**Researcher:** The target is ribonuclease VapC from Actinomycetes, with this sequence: MTTPLTAFDADVLIYAATAGHPLGERVSALFSDTAPAKAPGSDTGAAAGPVGVGSVLLLPEVLTKPLRADADSAETAALISLLSRLELLPLTEPTARLALALGSRYGLRPADAAHLATAVAAGADRFLTNNRKDFPQQAITEISVVHPDQLP

The starting design is a 65-residue minibinder: MSAEEKEVSLFRSLLEAFEFMRENGLMDDDEERDFREALRRFRIRRLSKFLSEEELREYEDRIDQ

This is the structural model for those sequences.
């Protein structure tokens, strides 16, 4: 049995870095160290592997405003820490073509299309987002869309 | 990898994304200004305590291109 591979949208990372945000607490739980610290080798390992995946485009989308506002803030530090726990995948030409197809099919802005395409191309088990309007759970068939309030 | 190494690595990825987007015309003037400012603040406020002045100057030069 393996842990589900989660791909992340930008909004849920912002929630996770926002103190007291109820949905953010659910997202943050995915980043807690559940692997035993003592586990030898790679059968478990706190922070040994990434928590999940995302597009490299998450970096400017998530970090530009907080870095400009206050690079030393707790929010900025939390966002950097969360992003450092993800495998951030480049937008390769095949993934960009998939983004075009998905964006056209679902009416997505380029950044949203890139996030969804990255999730699908990586073979993620789920795409975690709270943007219900742009990623309607009932309509998107290429990947399971999950919302933070649906996390255990 | 240490928290410091991860933060420097993340900064490099962010800088590379900026360079790619600038070189390919993927930002308007406001977006480029905002992104460049974010990189400057990341460098000055967060990386200055981990890196030598020589390393920081190299990054400054890339940011300012």
């Amino acid at each position: 049995m393996t842990t589900p591979l989660t791909a992340f949208d930008a909004d849920v990372l912002i929630y996770a870095a926002t103190a007291g945000h109820p949905l953010g607490e659910r997202v943050s739980a995915l980043f807690s160290d559940t692997a035993p610290a003592k586990a030898p080798g790679s059968d478990t390992g706190a922070a040994a592997g990434p928590v999940g995946v995302g597009s490299v485009l998450l970096l400017p989308e998530v970090l530009t405003k907080p870095l400009r506002a206050d690079a030393d803030s707790a929010e900025t530090a939390a966002l950097i820490s969360l992003l450092s726990r993800l495998e951030l995948l480049p937008l390769t030409e095949p993934t960009a073509r998939l983004a075009l197809a998905l964006g056209s099919r679902y009416g997505l802005r380029p950044a949203d299309a890139a996030h969804l395409a990255t999730a699908v191309a990586a073979g993620a088990d789920r795409f975690l987002t709270n943007n219900r309007k742009d990623f309607p759970q009932q309509a998107i068939t290429e990947i399971s869309v999950v919302h933070p309030d649906q996390l255990p | 990898m240490s928290a410091e190494e991860k933060e420097v690595s993340l900064f490099r990825s962010l800088l590379e994304a900026f360079e790619f987007m600038r070189e390919n015309g993927l930002m308007d003037d406001d977006e480029e200004r905002d992104f460049r400012e974010a990189l400057r603040r990341f460098r000055i406020r967060r990386l200055s305590k981990f890196l030598s002045e020589e390393e920081l100057r190299e990054y400054e030069d890339r940011i300012d291109q």

How does it sit on the target?

**Modeller:** All structures and binding effects here are computed predictions, with nothing measured in a laboratory. Two binder helices meet a largely helical, hydrophobic surface. On the first, Leu10 lies against target Leu59, Ile80, Leu83 and Ser84, and Leu14 against target Leu59 and Pro60. Lys6 touches target Ser84, and Glu7 target Ile80.

On the second, Phe35 meets target Pro60, Ala38 target Thr64 and Leu67, and Phe42 target Leu67 and Ile80. Binder Asp34, Glu37 and Arg41 gather around target Arg68, while binder Arg45 and Arg46 reach the target loop bearing Ala71 and Asp72.

**Researcher:** The first trial gives the binder glutamine in place of Leu10 and glycine in place of Glu37. What happens?

**Modeller:** The pair is predicted to weaken binding greatly. No reliable pose emerges, so the new contacts are unknown. Polar glutamine probably suits the hydrophobic patch around Leu10 poorly, while glycine removes a side chain touching target Arg68 and may loosen the helix.

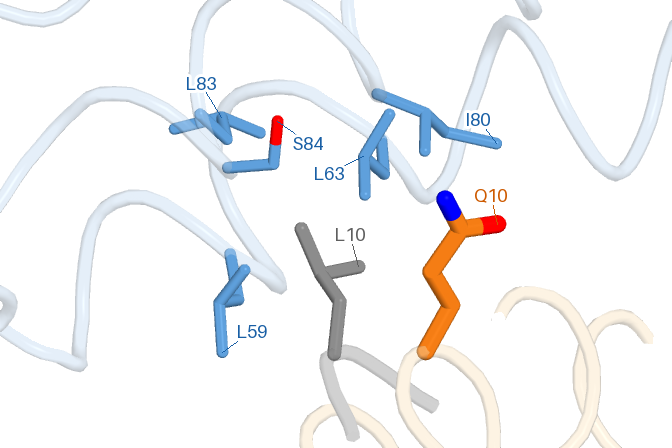
Glutamine (orange) in place of binder Leu10 (gray), with target residues including Leu59, Ile80 and Leu83 in blue. Throughout, dashed lines are the polar contacts of just the one model drawn; the discussion ignores those that don't recur across predictions.

**Researcher:** What about isoleucine in place of Leu14 and valine in place of Arg46?

**Modeller:** That is far inferior by the score, and the binder's placement is uncertain. Valine cannot reproduce the arginine side chain's hydrogen bond to the target Ala71 backbone, and isoleucine's branching may fit target Leu59 and Pro60 less well.

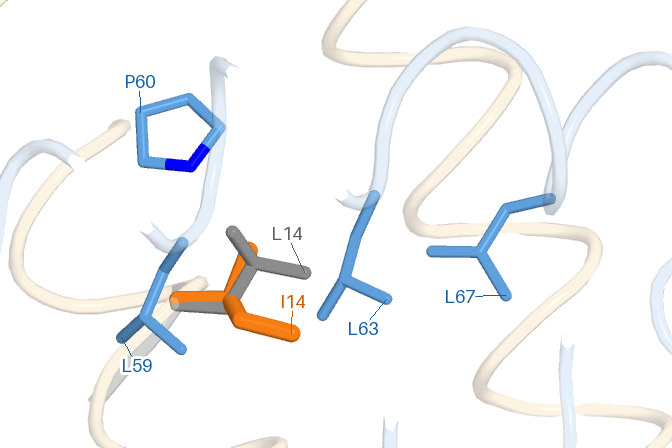
Isoleucine in place of Leu14, overlaid on the earlier pose near target Leu59 and Pro60.

**Researcher:** And phenylalanine in place of Leu10, with lysine in place of Ala38?

**Modeller:** The modelled interaction gets much weaker, with no dependable pose. Little Ala38 sits against target Thr64 and Leu67, where a long, charged chain may not fit. The ring could likewise crowd the site Leu10 fills.

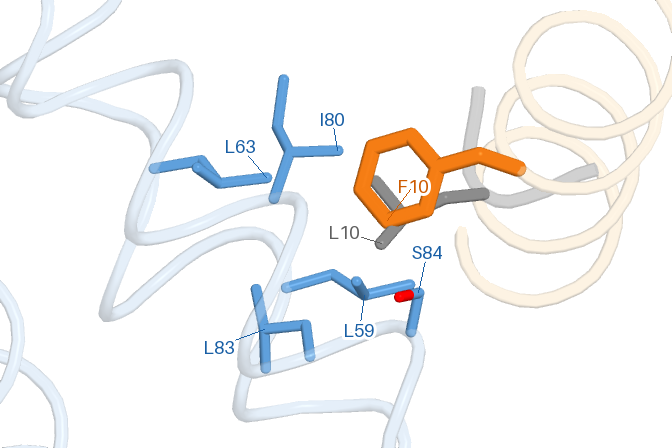
Phenylalanine in place of Leu10, beside target Leu59, Ile80 and Leu83.

**Researcher:** Suppose phenylalanine in place of Leu10 comes with glutamine in place of Phe42.

**Modeller:** This is predicted to be very harmful, and the binding mode is unresolved. Phe42 covers target Leu67 and Ile80, hydrophobic surface that glutamine would probably cover poorly. The ring at position 10 may share the blame.

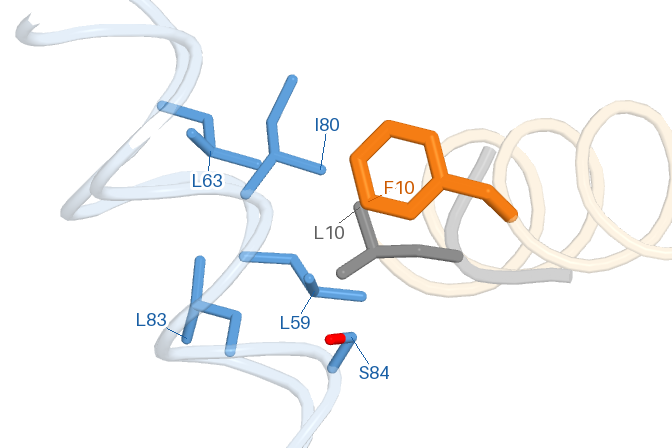
Phenylalanine in place of Leu10, with target Leu59, Leu63 and Ile80.

**Researcher:** How do lysine in place of Leu14 and methionine in place of Glu37 fare?

**Modeller:** By the score they are far inferior, and they yield no trustworthy pose. Lysine would bring a charge to nonpolar target Leu59 and Pro60, while methionine removes a negative charge beside target Arg68. Either could be costly.

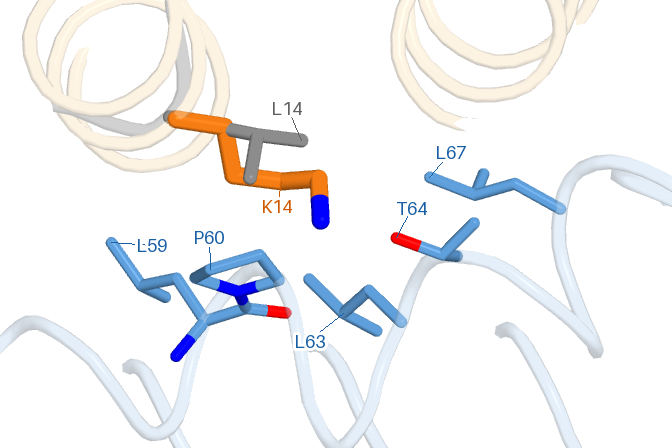
Lysine in place of Leu14, laid onto the earlier pose beside target Leu59 and Pro60.

**Researcher:** What comes of glutamine in place of Lys6 and asparagine in place of Arg41?

**Modeller:** Together they are predicted to strengthen binding greatly, and this becomes the current lead. Gln6 touches target Ser84 as lysine does. Arg41 lies against target Leu67 and Arg68 and hydrogen bonds to the latter's backbone, whereas Asn41 bonds to both backbones. Binder Leu10 loses contact with target Ser84, and Arg46 stops resting on target Ala71 but keeps its hydrogen bond. A short amide may anchor the helix more neatly, though neither mutation is tested alone.

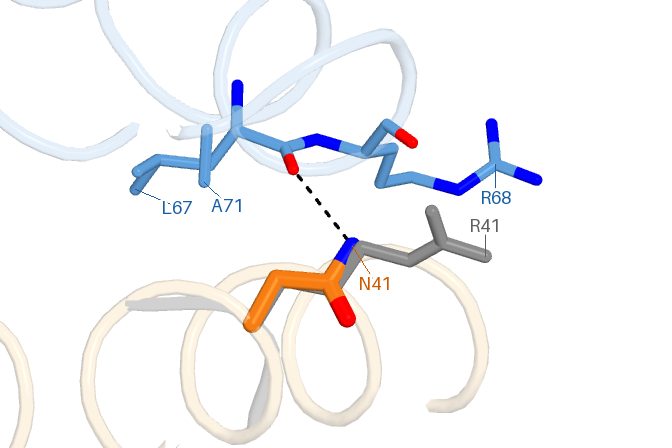
Asparagine in place of Arg41, near target Leu67, Arg68 and Ala71.

**Researcher:** On that lead, what about lysine in place of Arg45 and valine in place of Arg46?

**Modeller:** Predicted binding weakens sharply. Lys45 still touches target Ala71 and Asp72 but lacks arginine's salt bridge to Asp72. Val46 only grazes Ala71, giving up the backbone hydrogen bond and the contacts with target Ala77 and Ile80. A looser hold on this loop is the likely cause.

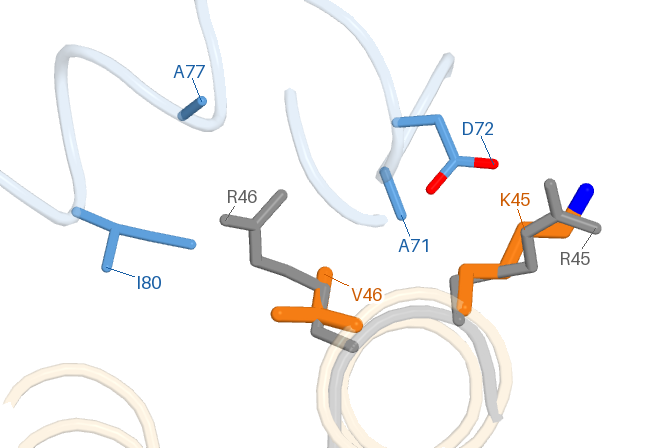
Lysine and valine in place of Arg45 and Arg46, with target Ala71, Asp72, Ala77 and Ile80.

**Researcher:** And valine in place of Asp34, with aspartate in place of Glu37?

**Modeller:** That variant is far inferior by the score. In the current lead, both acids form salt bridges with target Arg68. Asp37 keeps its bridge, but Val34 merely rests against target Thr64 and Arg68. Although binder Leu10 regains target Ser84, binder Arg33 now lies near Arg68, so lost attraction and added repulsion may explain the result.

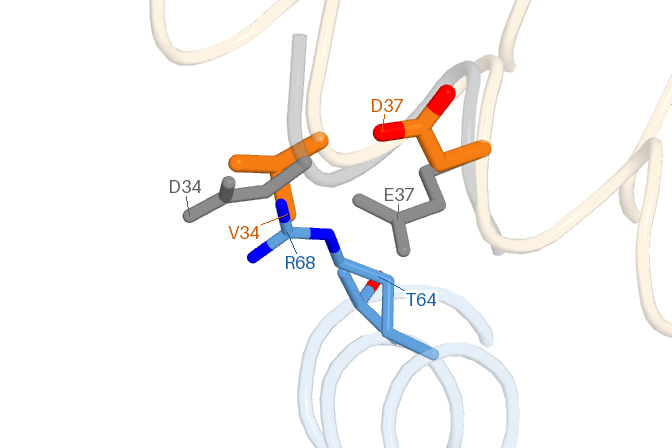
Valine and aspartate in place of Asp34 and Glu37, beside target Thr64 and Arg68.

**Researcher:** What does tyrosine in place of Leu14 do alongside valine in place of Arg46?

**Modeller:** The modelled interaction gets weaker. Tyr14 keeps target Leu59, trades Pro60 for Leu63 and Leu67, and hydrogen bonds to Thr64. Val46 has no lasting contact, and binder Gln6 leaves target Ser84. Binder Arg45 exchanges its packing against target Ala71 and Asp72 for Ile80 and a bond to the Ala71 backbone. The losses seem to outweigh the gains.

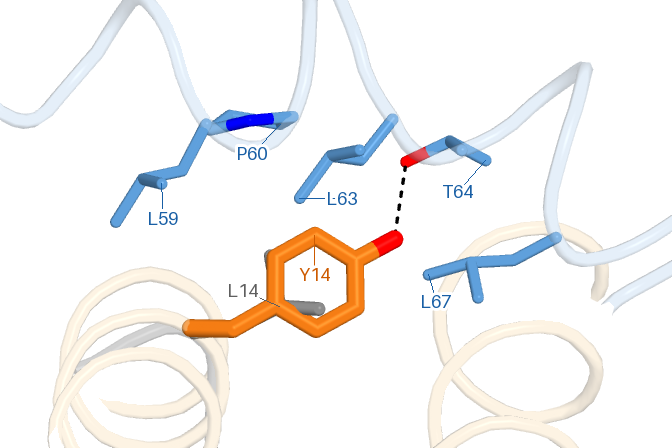
Tyrosine in place of Leu14, among target Leu59, Leu63, Thr64 and Leu67.

**Researcher:** How about tyrosine in place of Phe35 and phenylalanine in place of Ala38?

**Modeller:** They are predicted to be very harmful, leaving no credible pose. As with lysine earlier, position 38 may lack room against target Thr64 and Leu67. Tyrosine also adds a hydroxyl to the ring that meets target Pro60.

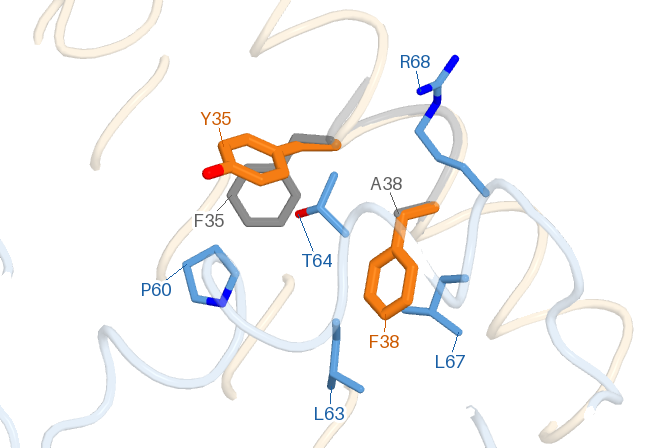
Tyrosine and phenylalanine in place of Phe35 and Ala38, overlaid on the earlier pose near target Pro60, Thr64 and Leu67.

**Researcher:** And alanine in place of Glu37, with valine in place of Phe42?

**Modeller:** Binding is predicted to weaken greatly, and the complex cannot be placed reliably. Alanine cannot form the salt bridge to target Arg68, and valine is probably too short to span target Leu67 and Ile80.

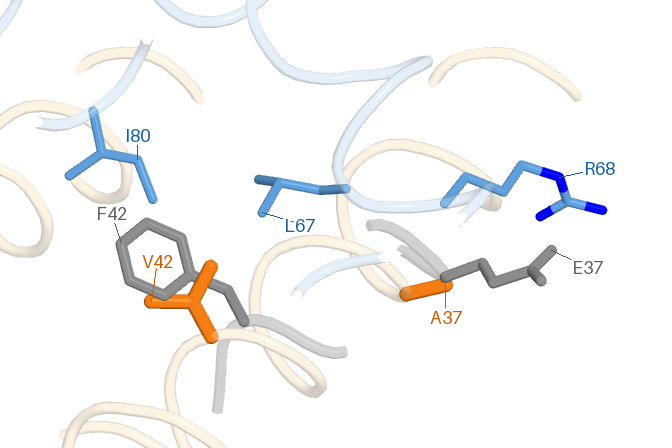
Alanine and valine in place of Glu37 and Phe42, with target Leu67, Arg68 and Ile80.

**Researcher:** What if it is phenylalanine in place of Glu37 and tyrosine in place of Phe42?

**Modeller:** The result is inferior by the score. Tyr42 preserves the contacts with target Leu67 and Ile80, while Phe37 touches target Arg68 without a salt bridge. That missing charge pair is a plausible cause, though the new hydroxyl could contribute.

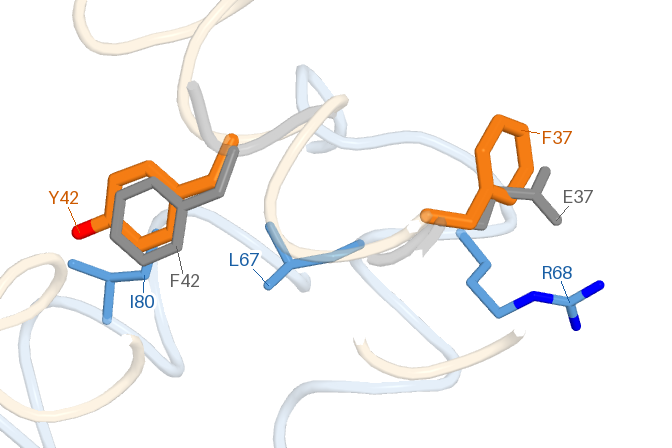
Phenylalanine and tyrosine in place of Glu37 and Phe42, beside target Leu67, Arg68 and Ile80.

**Researcher:** What follows from tyrosine in place of Leu10 and lysine in place of Asn41?

**Modeller:** The modelled interaction becomes far weaker, with no settled pose. Tyrosine may be too bulky for leucine's site among target Leu59, Ile80 and Leu83, and lysine is unlikely to reproduce asparagine's bonds to the target backbone.

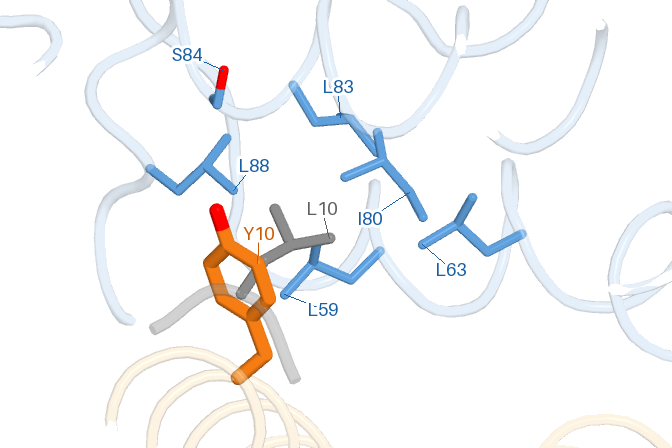
Tyrosine in place of Leu10, near target Leu59, Ile80, Leu83 and Leu88.

**Researcher:** And methionine in place of Gln6, with glutamate in place of Leu14?

**Modeller:** This pair is predicted to be highly harmful, and its contacts cannot be read with confidence. Burying a carboxylate against target Leu59 and Pro60 would probably be costly. Methionine also removes a polar group beside target Ser84.

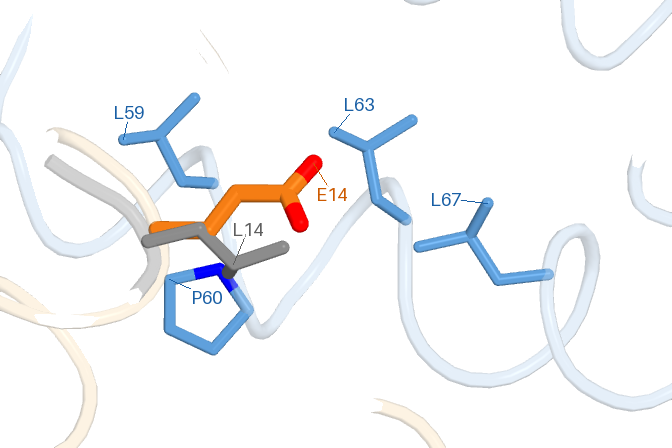
Glutamate in place of Leu14, with target Leu59, Pro60, Leu63 and Leu67.

**Researcher:** How does the trial with leucine in place of Glu7 and valine in place of Arg46 go?

**Modeller:** It is far inferior by the score, without a reliable pose. Leucine looks compatible with target Ile80, which Glu7 touches, so suspicion falls on losing arginine's reach to target Ala71 and Ala77. The pairing leaves that unproven.

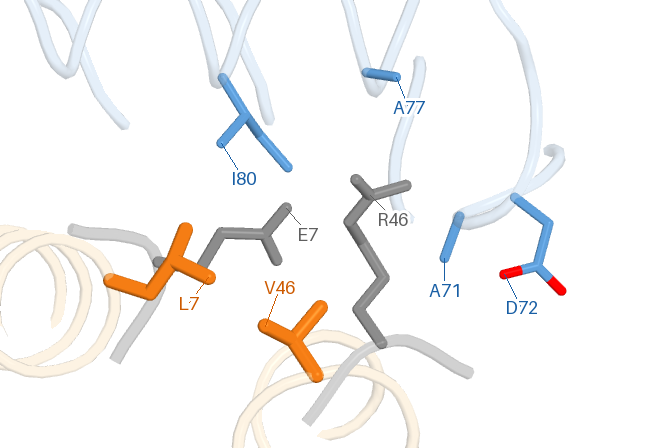
Leucine and valine in place of Glu7 and Arg46, with target Ala71, Ala77 and Ile80.

**Researcher:** What about alanine in place of Glu37 and histidine in place of Arg46?

**Modeller:** Expected binding weakens greatly, and the binder's position is unclear. Alanine forfeits a salt bridge to target Arg68, and histidine may fall short of the target Ala71 backbone.

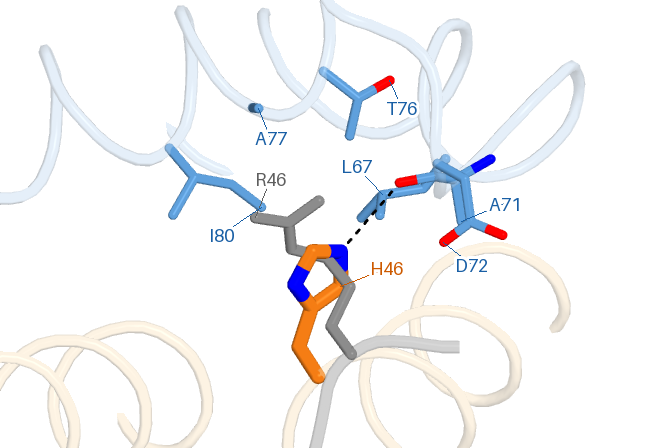
Histidine in place of Arg46, near target Ala71, Ala77 and Ile80.

**Researcher:** And aspartate in place of Glu37, with lysine in place of Arg46?

**Modeller:** The modelled interaction gets much weaker. Yet Asp37 keeps the salt bridge to target Arg68, and Lys46 keeps the bond to target Ala71 and the contact with Ile80, losing only Ala77. Binder Glu7 leaves target Ile80, while binder Met21 gains target Leu57. These modest shifts do not explain so large a drop.

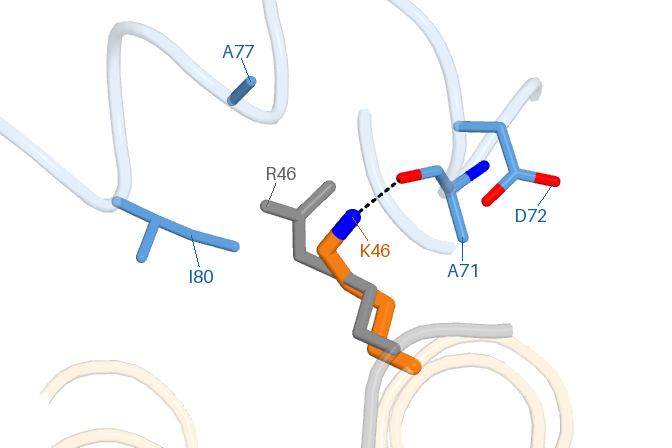
Lysine in place of Arg46, beside target Ala71, Asp72, Ala77 and Ile80.

**Researcher:** What happens with tyrosine in place of Leu14 and valine in place of Ala17?

**Modeller:** They are predicted to strengthen binding, and this becomes the current lead. Tyr14 retains target Leu59 and Pro60, adds Leu63 and Leu67, and hydrogen bonds to Thr64. Where Ala17 has no consistent contact, Val17 reaches target Val56 and Pro60. Broader hydrophobic coverage probably helps. Unlike the earlier Tyr14 variant, this one has both Val17 and Arg46, so tyrosine cannot take sole credit.

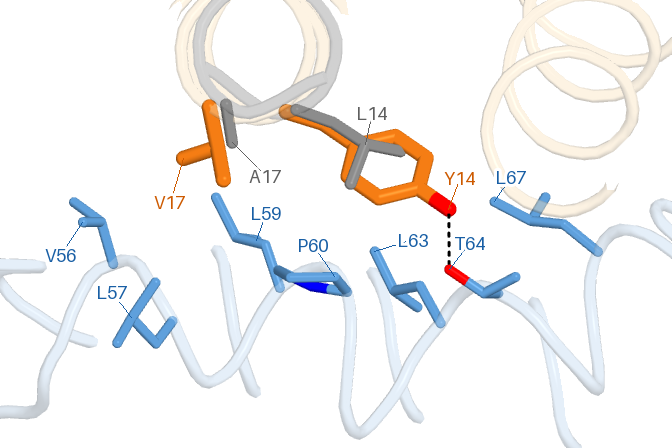
Tyrosine and valine in place of Leu14 and Ala17, with target Val56, Pro60, Leu63, Thr64 and Leu67.

**Researcher:** Which design is best overall?

**Modeller:** That one, which carries Gln6, Tyr14, Val17 and Asn41 and is far superior to the start by the score. Its interface is confidently predicted, with Asn41 now bonding only to the backbone of target Leu67.

Its sequence is: MSAEEQEVSLFRSYLEVFEFMRENGLMDDDEERDFREALRNFRIRRLSKFLSEEELREYEDRIDQ

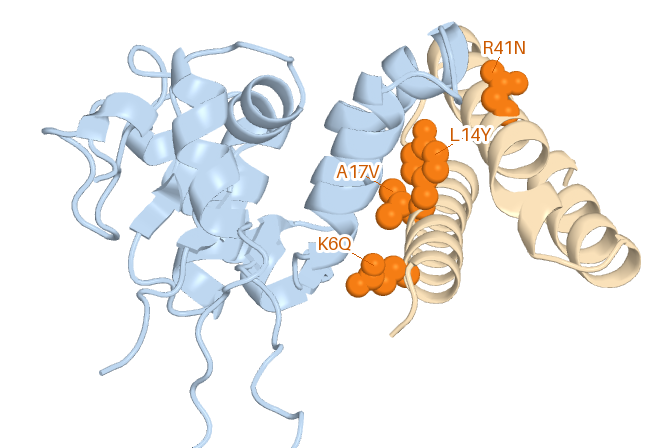
The whole final complex, with the target pale blue, the binder pale orange and side chains that differ from the start as orange spheres.

**Researcher:** What does this target want from a binder?

**Modeller:** The mutations come in pairs, so single-position preferences are inferences. The predictions favor a fitted hydrophobic core: binder Leu10 and Phe42 around target Ile80, Phe35 on target Pro60, little Ala38 against target Thr64 and Leu67, and Tyr14 with Val17 extending the coverage. Around it, they favor acids at binder positions 34 and 37 for target Arg68, asparagine at 41 for the target backbone together with glutamine at 6, and arginines at 45 and 46 for the target loop.

They disfavor polar or aromatic residues at 10, charge at 14, bulk at 38, losing the ring at 42, neutralizing the acids, and replacing Arg46, even with lysine.